The target is the Lactobacillus surface layer protein SlpB, possibly a single domain of it.

Target sequence: MHIATIYDKNGKATHEPALRAYNTVSVVSDPVTLKDEKGKDAGKFYKLAGKDQYIKVGNVDGTSRSLKHNSYVYKSTGKRRGKTVLKKNSSVTTYGKSFMIAGHQMYRIGENQYVKKANF

Starting nanobody, numbered sequentially along the chain: QVQLVESGGGLVQPGGSLRLSCAASRSLDDFAKMGWYRQAPGKERESVASHGMFGFLVYADSVKGRFTISRDNAKNTVYLQMNSLKPEDTAVYYCTTRDRFSNRESWGQGTQVTVSS

In silico complex, binder last:
């Protein structure tokens, strides 16, 4: 399940429940670069509409990454999803940080679609 | 390649409503982002609303609370419901997509929205 942690205006994670995929959430279109309490770059965020709360751009727009190897697509179970092979040197959009699935660090690329981090 | 066909533009009085449609030639699951930009004469294009992967919606501040983006996956179509229209909303509205596998952006031909007495 894709989730987005809610941050405060200084880019610090809050105690608010994370936003889950498919719960419609409105954000302001112009992302901002937040600074932490020490004035350092804390990253780019979207502001939630009408709230002083923020989520990372990478969880909304994703991150375009190039593949170094022909790559399988996996399900959350760690089993291969279909017969698709993503070609070496092509781009794919990933969402959020990598996490462990069936002994491998993987990036989410879509609903129940994951690619091994080692292929990037 | 994706073909994007916008419809639903027109002339409307201030306070009125219009619903724009954008039919894509491919499944909406192919796109990391699908949404709407607009450009008024003599002005730069600006983002209006977009529908991201996993149901995250993005709106310009100027349209928040008045415009609603939605989609119909069965018809490969994204909609922009525009309520409480103002003369400032007058522009050509473009449907846009970003392919989640190629990162390629595509644009429709645009549909004119005119808000005038």
């Amino acid at each position: 399940m894709h989730i987005a942690t809610i941050y405060d205006k200084n880019g610090k994670a809050t105690h608010e429940p994370a936003l889950r995929a498919y719960n419609t959430v409105s954000v302001v279109s112009d992302p901002v670069t937040l600074k932490d309490e020490k004035g350092k770059d804390a990253g780019k965020f979207y502001k939630l509409a009408g709230k002083d709360q923020y989520i990372k751009v990478g969880n909304v727009d994703g991150t375009s990454r190039s593949l170094k190897h022909n790559s399988y697509v996996y399900k959350s179970t760690g089993k291969r999803r279909g017969k698709t092979v993503l070609k070496k040197n092509s781009s794919v959009t990933t969402y959020g940080k990598s996490f462990m699935i069936a002994g491998h660090q993987m990036y989410r690329i879509g609903e129940n679609q994951y690619v091994k981090k080692a292929n990037f | 390649q994706v073909q994007l066909v916008e419809s639903g533009g027109g002339l409307v009085q201030p306070g009125g409503s219009l619903r724009l449609s954008c039919a894509a030639s491919r499944s909406l699951d192919d796109f990391a982002k699908m949404g709407w930009y607009r450009q008024a004469p003599g002005k730069e294009r600006e983002s209006v609303a977009s529908h991201g992967m996993f149901g995250f919606l993005v709106y310009a501040d100027s349209v928040k609370g008045r415009f609603t983006i939605s989609r119909d996956n069965a018809k490969n179509t994204v909609y922009l419901q525009m309520n409480s229209l103002k003369p400032e909303d007058t522009a050509v509205y473009y449907c846009t997509t970003r392919d989640r596998f190629s990162n390629r952006e595509s644009w429709g031909q645009g549909t004119q929205v005119t808000v005038s007495s």

All structures and outcomes described here were predicted by computation, and none was measured.

## Step 1: CDR1 and CDR3

K33F and R100L together came out far behind the starting design, the first baseline, in the prediction. The binder's Lys33 had formed a salt bridge with target Asp61, while its Arg100 had hydrogen-bonded to target Thr93, Ile109 and Gln113. Hydrophobic replacements cannot make polar side-chain contacts, a plausible reason why no reliable complex emerged.

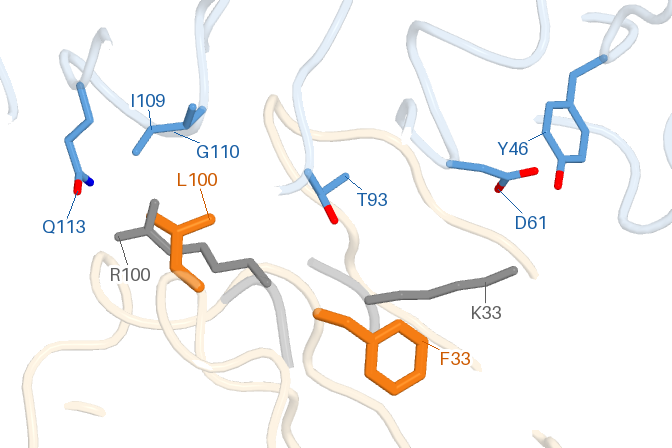
R100L and K33F near target Tyr46, Asp61, Thr93 and Gln113, with old side chains gray, new ones orange and target residues blue. Here and below, any dashes link polar atoms that lie close in one sampled model; the description keeps to bonds found in a majority of the models.

## Step 2: Positions 56 and 58

With F56M and V58T in CDR2, predicted affinity was much lower. Phe56 had rested against target Ala4, Val25, Ile55 and Val60, of which methionine kept only Val60. Thr58 touched target Val25 and Val27 but lost valine's contacts with Ser29 and Tyr46. Poorer hydrophobic packing at either position could explain the drop.

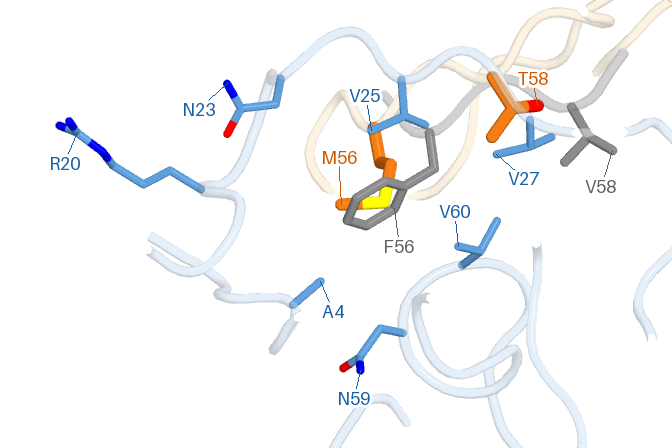
F56M and V58T with target Ala4, Val25, Val27 and Val60.

## Step 3: Position 32

A32P in CDR1 was expected to reduce affinity sharply. Ala32 had only grazed target Asp61, Thr93 and Tyr95, yet the mutant could not be placed reliably. Those light contacts explain little; proline may have distorted the loop beside the binder's Lys33.

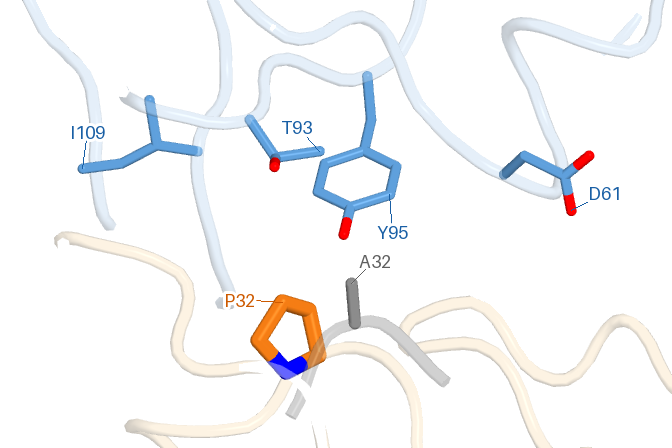
A32P beside target Asp61, Thr93 and Tyr95.

## Step 4: Positions 32 and 56

The pair A32S and F56L fell far behind in the prediction. Serine added polarity at the interface's edge, and leucine removed the ring that had lain against target Ala4, Val25 and Val60. The binding mode became uncertain, and neither mutation could be singled out.

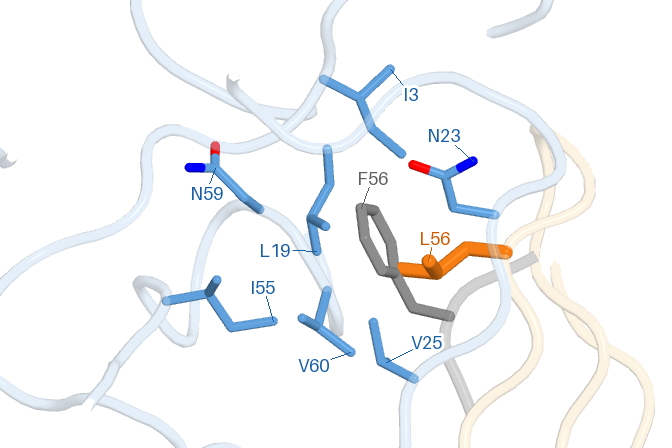
F56L among target Leu19, Val25, Ile55 and Val60.

## Step 5: Positions 54 and 100

F54V with R100H gave much lower predicted affinity. Phe54 in CDR2 had sat among target His2, Ala21, Tyr22, Tyr95, Arg108 and Gly110, with a main-chain hydrogen bond to Tyr22. No dependable complex was obtained. Valine may have underfilled this site, and histidine may have lacked arginine's reach toward target Gln113.

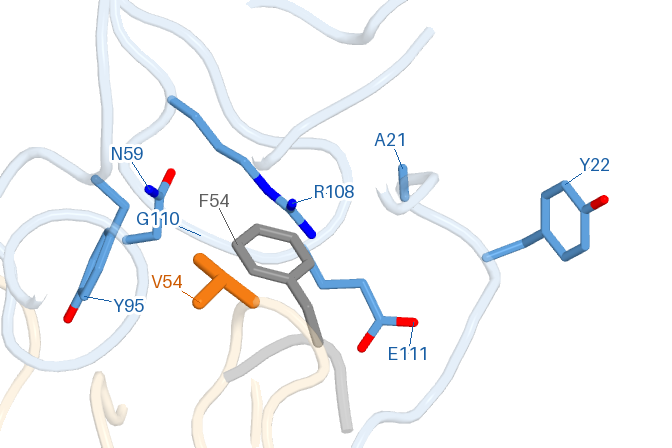
F54V with target Ala21, Tyr22, Tyr95 and Arg108.

## Step 6: Positions 54 and 100 again

Combining F54I and R100G was expected to reduce affinity greatly. Isoleucine put a branched side chain in the site by target Tyr95, while glycine removed the side chain that had bonded to target Ile109 and Gln113. Placement was again unreliable, and either mutation might have been responsible.

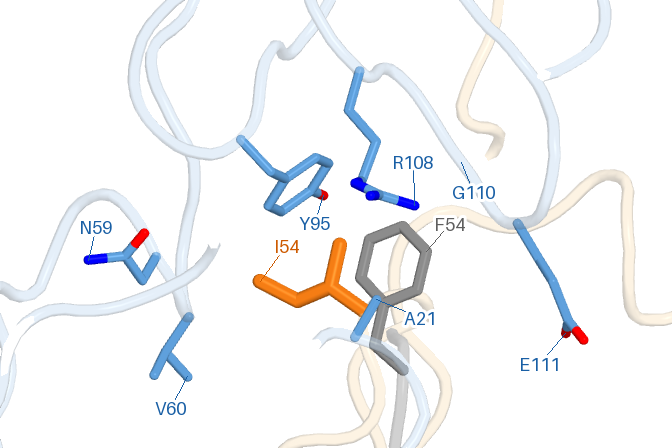
F54I with target Tyr95, Arg108 and Gly110.

## Step 7: Positions 54, 57 and 101

The triple mutation F54Y, L57A and F101Y came out far behind in the prediction. It added hydroxyls to the rings that had contacted target Tyr95 and Leu86, and trimmed Leu57, which had leaned on target Thr24. With no trustworthy structure for the mutant complex, the cause remained unresolved.

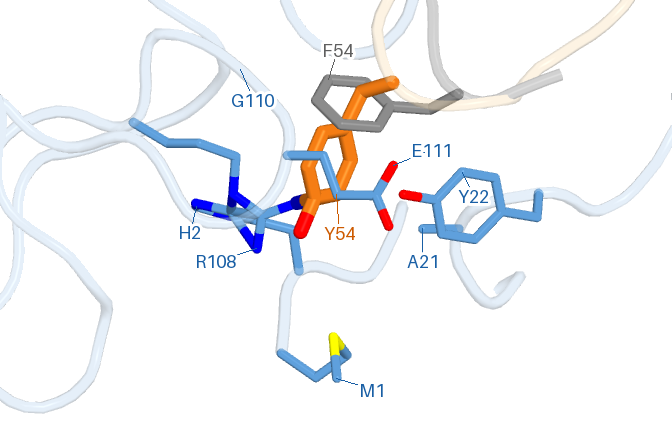
F54Y near target His2, Tyr22, Arg108 and Gly110.

## Step 8: Position 98

Predicted affinity was far lower with R98N in CDR3. Arg98 had hydrogen-bonded to the backbone of target Asp61, whereas asparagine, probably too short, made no consistent contact. The binder's Phe101 gained a main-chain bond with target Val92, but its Phe54 lost target Ala21 and its Arg100 lost the bond to Ile109.

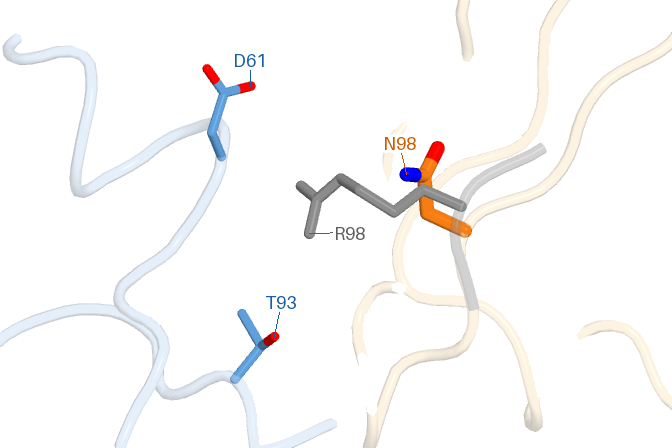
R98N beside target Asp61 and Thr93.

## Step 9: Positions 54, 57 and 101 again

F54M, L57K and F101W together came out ahead in the prediction and became the baseline. Met54 kept the packing against target His2, Tyr95, Arg108 and Gly110 and the main-chain bond to Tyr22. Lys57 paired its backbone with target Asn23 and Val25, where leucine had paired with Val25 and Val27, suggesting a shifted strand alignment.

Phe101 had packed only against target Leu86. Tryptophan also reached Val92 and Ile109, and its backbone bonded to Ser91. A larger ring plausibly suited this hydrophobic patch, although no mutation was isolated.

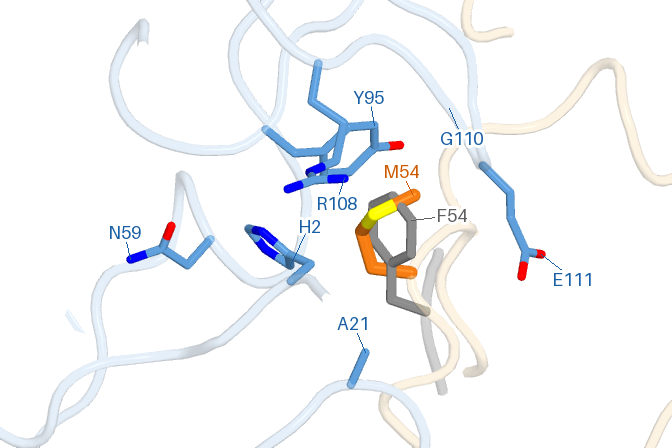
F54M among target His2, Tyr95, Arg108 and Gly110.

## Step 10: Positions 54 and 55

M54L plus G55E lowered predicted affinity relative to the new baseline. Leu54 stayed against target Tyr95, Arg108 and Gly110 but lost His2 and the main-chain bond to Tyr22. Glu55 packed against Tyr22, which glycine had only brushed. Branching at 54 or lost flexibility at 55 may have disturbed the CDR2 turn.

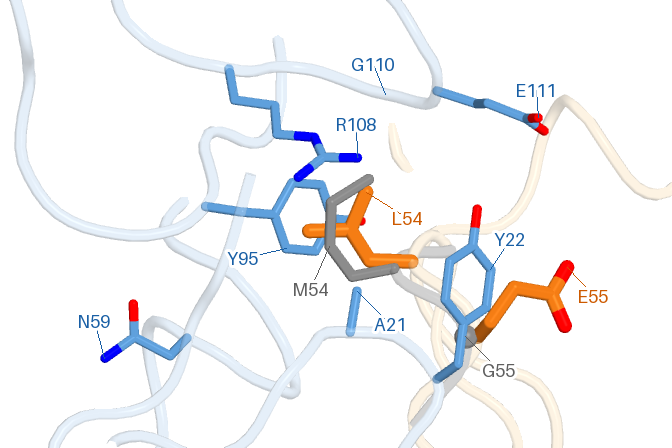
M54L and G55E with target Tyr22, Tyr95 and Arg108.

## Step 11: Positions 57, 101 and 102

The set K57T, W101D and S102M was expected to reduce affinity substantially. Thr57 kept the backbone pairing, and Met102 gained a main-chain bond with target Ser91. Asp101, however, lost tryptophan's packing against target Leu86, Val92 and Ile109, making a small charged residue at this greasy patch the likeliest cause. The bonds from binder Met54 to target Tyr22 and from binder Arg100 to target Ile109 also disappeared.

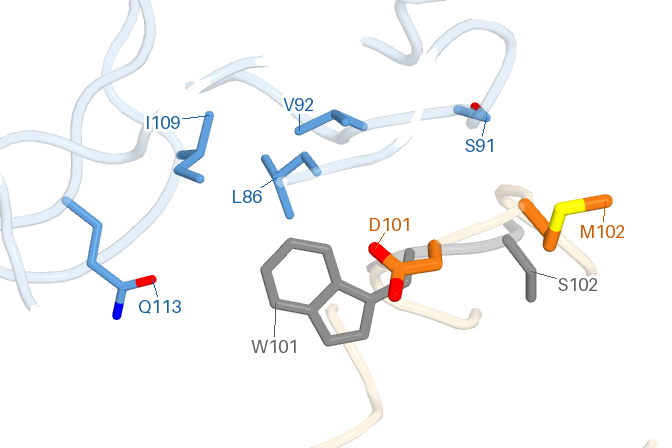
W101D and S102M near target Leu86, Ser91, Val92 and Ile109.

## Step 12: Positions 53 and 56

With M53K and F56Y, predicted affinity was higher, and both joined the baseline. Lys53 lay against target Tyr95 as methionine had. Phe56 had been touching target Ala4, Arg20, Ala21 and Val60; tyrosine added His2, Leu19 and Asn23, and hydrogen-bonded to the backbones of Ala4 and Leu19. Its hydroxyl probably anchored the ring, though lysine may also have contributed.

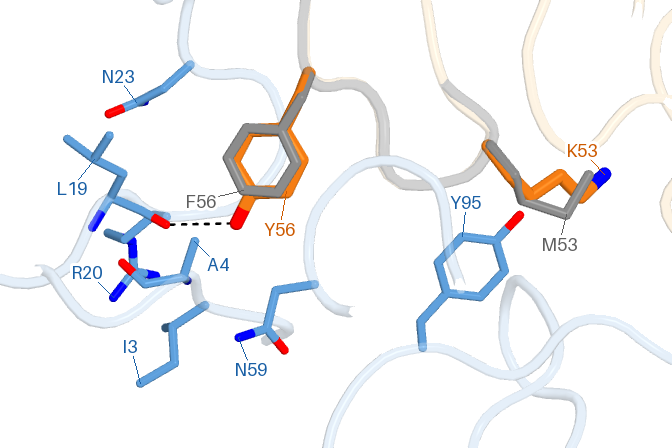
F56Y and M53K with target Ala4, Leu19, Arg20 and Tyr95.

## Step 13: Position 102

S102A in CDR3 was expected to enhance affinity and was carried forward. Serine had skimmed target Ser91, and alanine lightly touched both Ser91 and Ser64. Elsewhere, the binder's Tyr56 gained a bond to the backbone of target Ala21, while its Arg100 lost the bond to target Ile109 and part of its bonding to Thr93. These mixed changes did not clearly explain the gain.

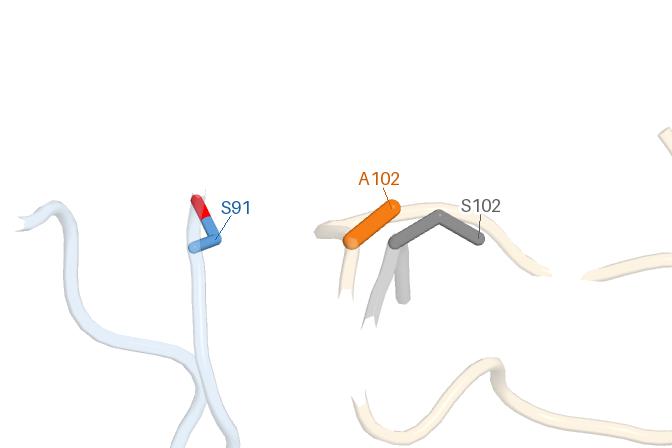
S102A beside target Ser91.

## Step 14: Position 98 again

R98K came out roughly level in the prediction, so the baseline kept arginine. Arg98 had packed against target Asp61 and bonded to its backbone, whereas lysine made only glancing contact. Since asparagine had fared far worse in an earlier background, length or positive charge may have mattered more than that particular bond.

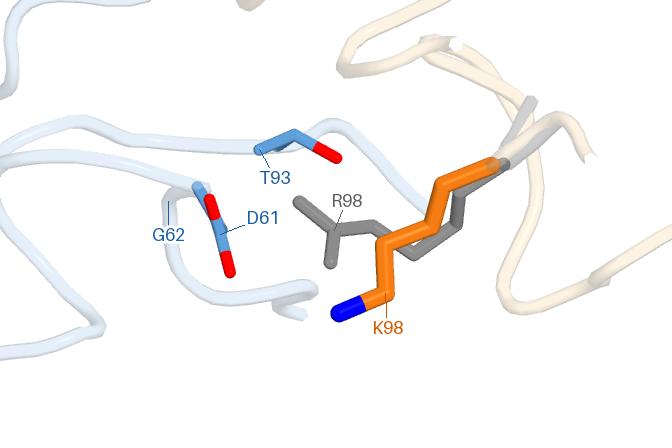
R98K near target Asp61, Gly62 and Thr93.

## Step 15: Positions 32 and 56 again

A32V with Y56F left predicted affinity much lower. Val32 packed against target Thr93 and Tyr95 but lost alanine's backbone bond to Tyr95. Phe56 lost tyrosine's bonds to the backbones of target Ala4, Leu19 and Ala21, along with packing on His2, Ala4 and Leu19. Contacts made by binder Ser47, Lys53 and Met54 also dropped out. This fitted an anchoring role for the hydroxyl, although crowding at 32 was also possible.

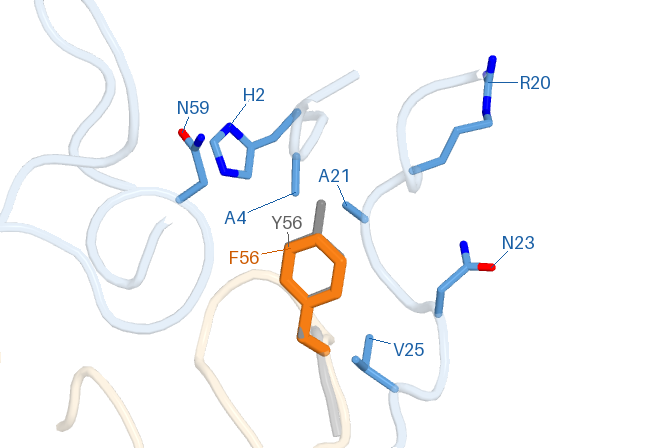
Y56F with target His2, Ala4, Arg20 and Ala21.

## Step 16: Position 33

K33Y alone was expected to reduce affinity by a wide margin. Tyrosine still packed against target Asp61 but lost lysine's salt bridge to it and the hydrogen bond to target Tyr46. New bonds from binder Arg98 and Arg100 to the target backbone did not compensate, suggesting that the positive charge was important.

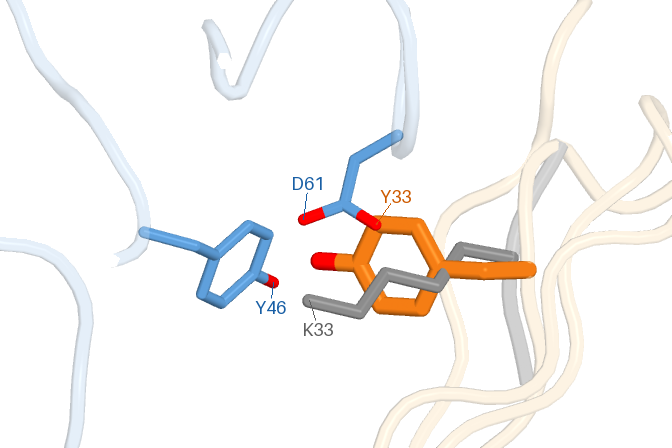
K33Y beside target Tyr46 and Asp61.

## Step 17: Positions 32, 59 and 98

In the prediction, A32Q, Y59E and R98E together finished far behind. Ala32 had fitted against target Thr93, and Tyr59 in CDR2 had packed on target Thr24 while pairing its backbone with Val25 and Val27. The mutant had no reliable placement. Repulsion between Glu98 and target Asp61 was one possible cause, inseparable from the other mutations.

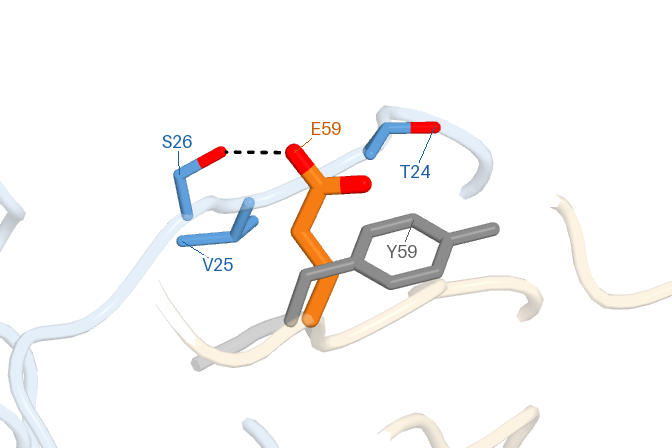
Y59E along target Thr24, Val25 and Ser26.

## What the predictions favor

The best design was the baseline from step 13, carrying M53K, F54M, F56Y, L57K, F101W and S102A. It came out far ahead of the start in the prediction, with a confidently modelled interface.

Final sequence: QVQLVESGGGLVQPGGSLRLSCAASRSLDDFAKMGWYRQAPGKERESVASHGKMGYKVYADSVKGRFTISRDNAKNTVYLQMNSLKPEDTAVYYCTTRDRWANRESWGQGTQVTVSS

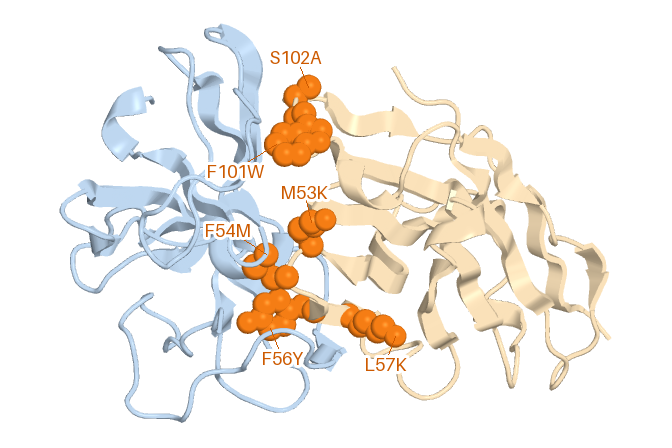
The whole final complex, with the target pale blue, the binder pale orange and side chains that differ from the start as orange spheres.

The predictions favor a CDR2 whose residues 57 and 59 pair through their backbones with the target stretch from Asn23 to Val27. At binder position 56 they favor tyrosine, which combines ring packing with bonds to the target backbone. At 54 they favor flexible methionine beside target Tyr95 and Arg108, and at 101 a large aromatic over target Leu86, Val92 and Ile109. These preferences came from combined mutations, so individual contributions remain inferred.

Single mutations support lysine at binder position 33 and arginine or lysine at 98, both facing target Asp61, and alanine at 102. Ala32 and Arg100 appear worth keeping, since every design that replaced either fell far behind, though usually with other mutations present. The predictions argue against proline at 32 and against removing the positive charges near target Asp61. More tentatively, they disfavor branched side chains at 54, nonaromatic ones at 56 and an acidic residue at 101.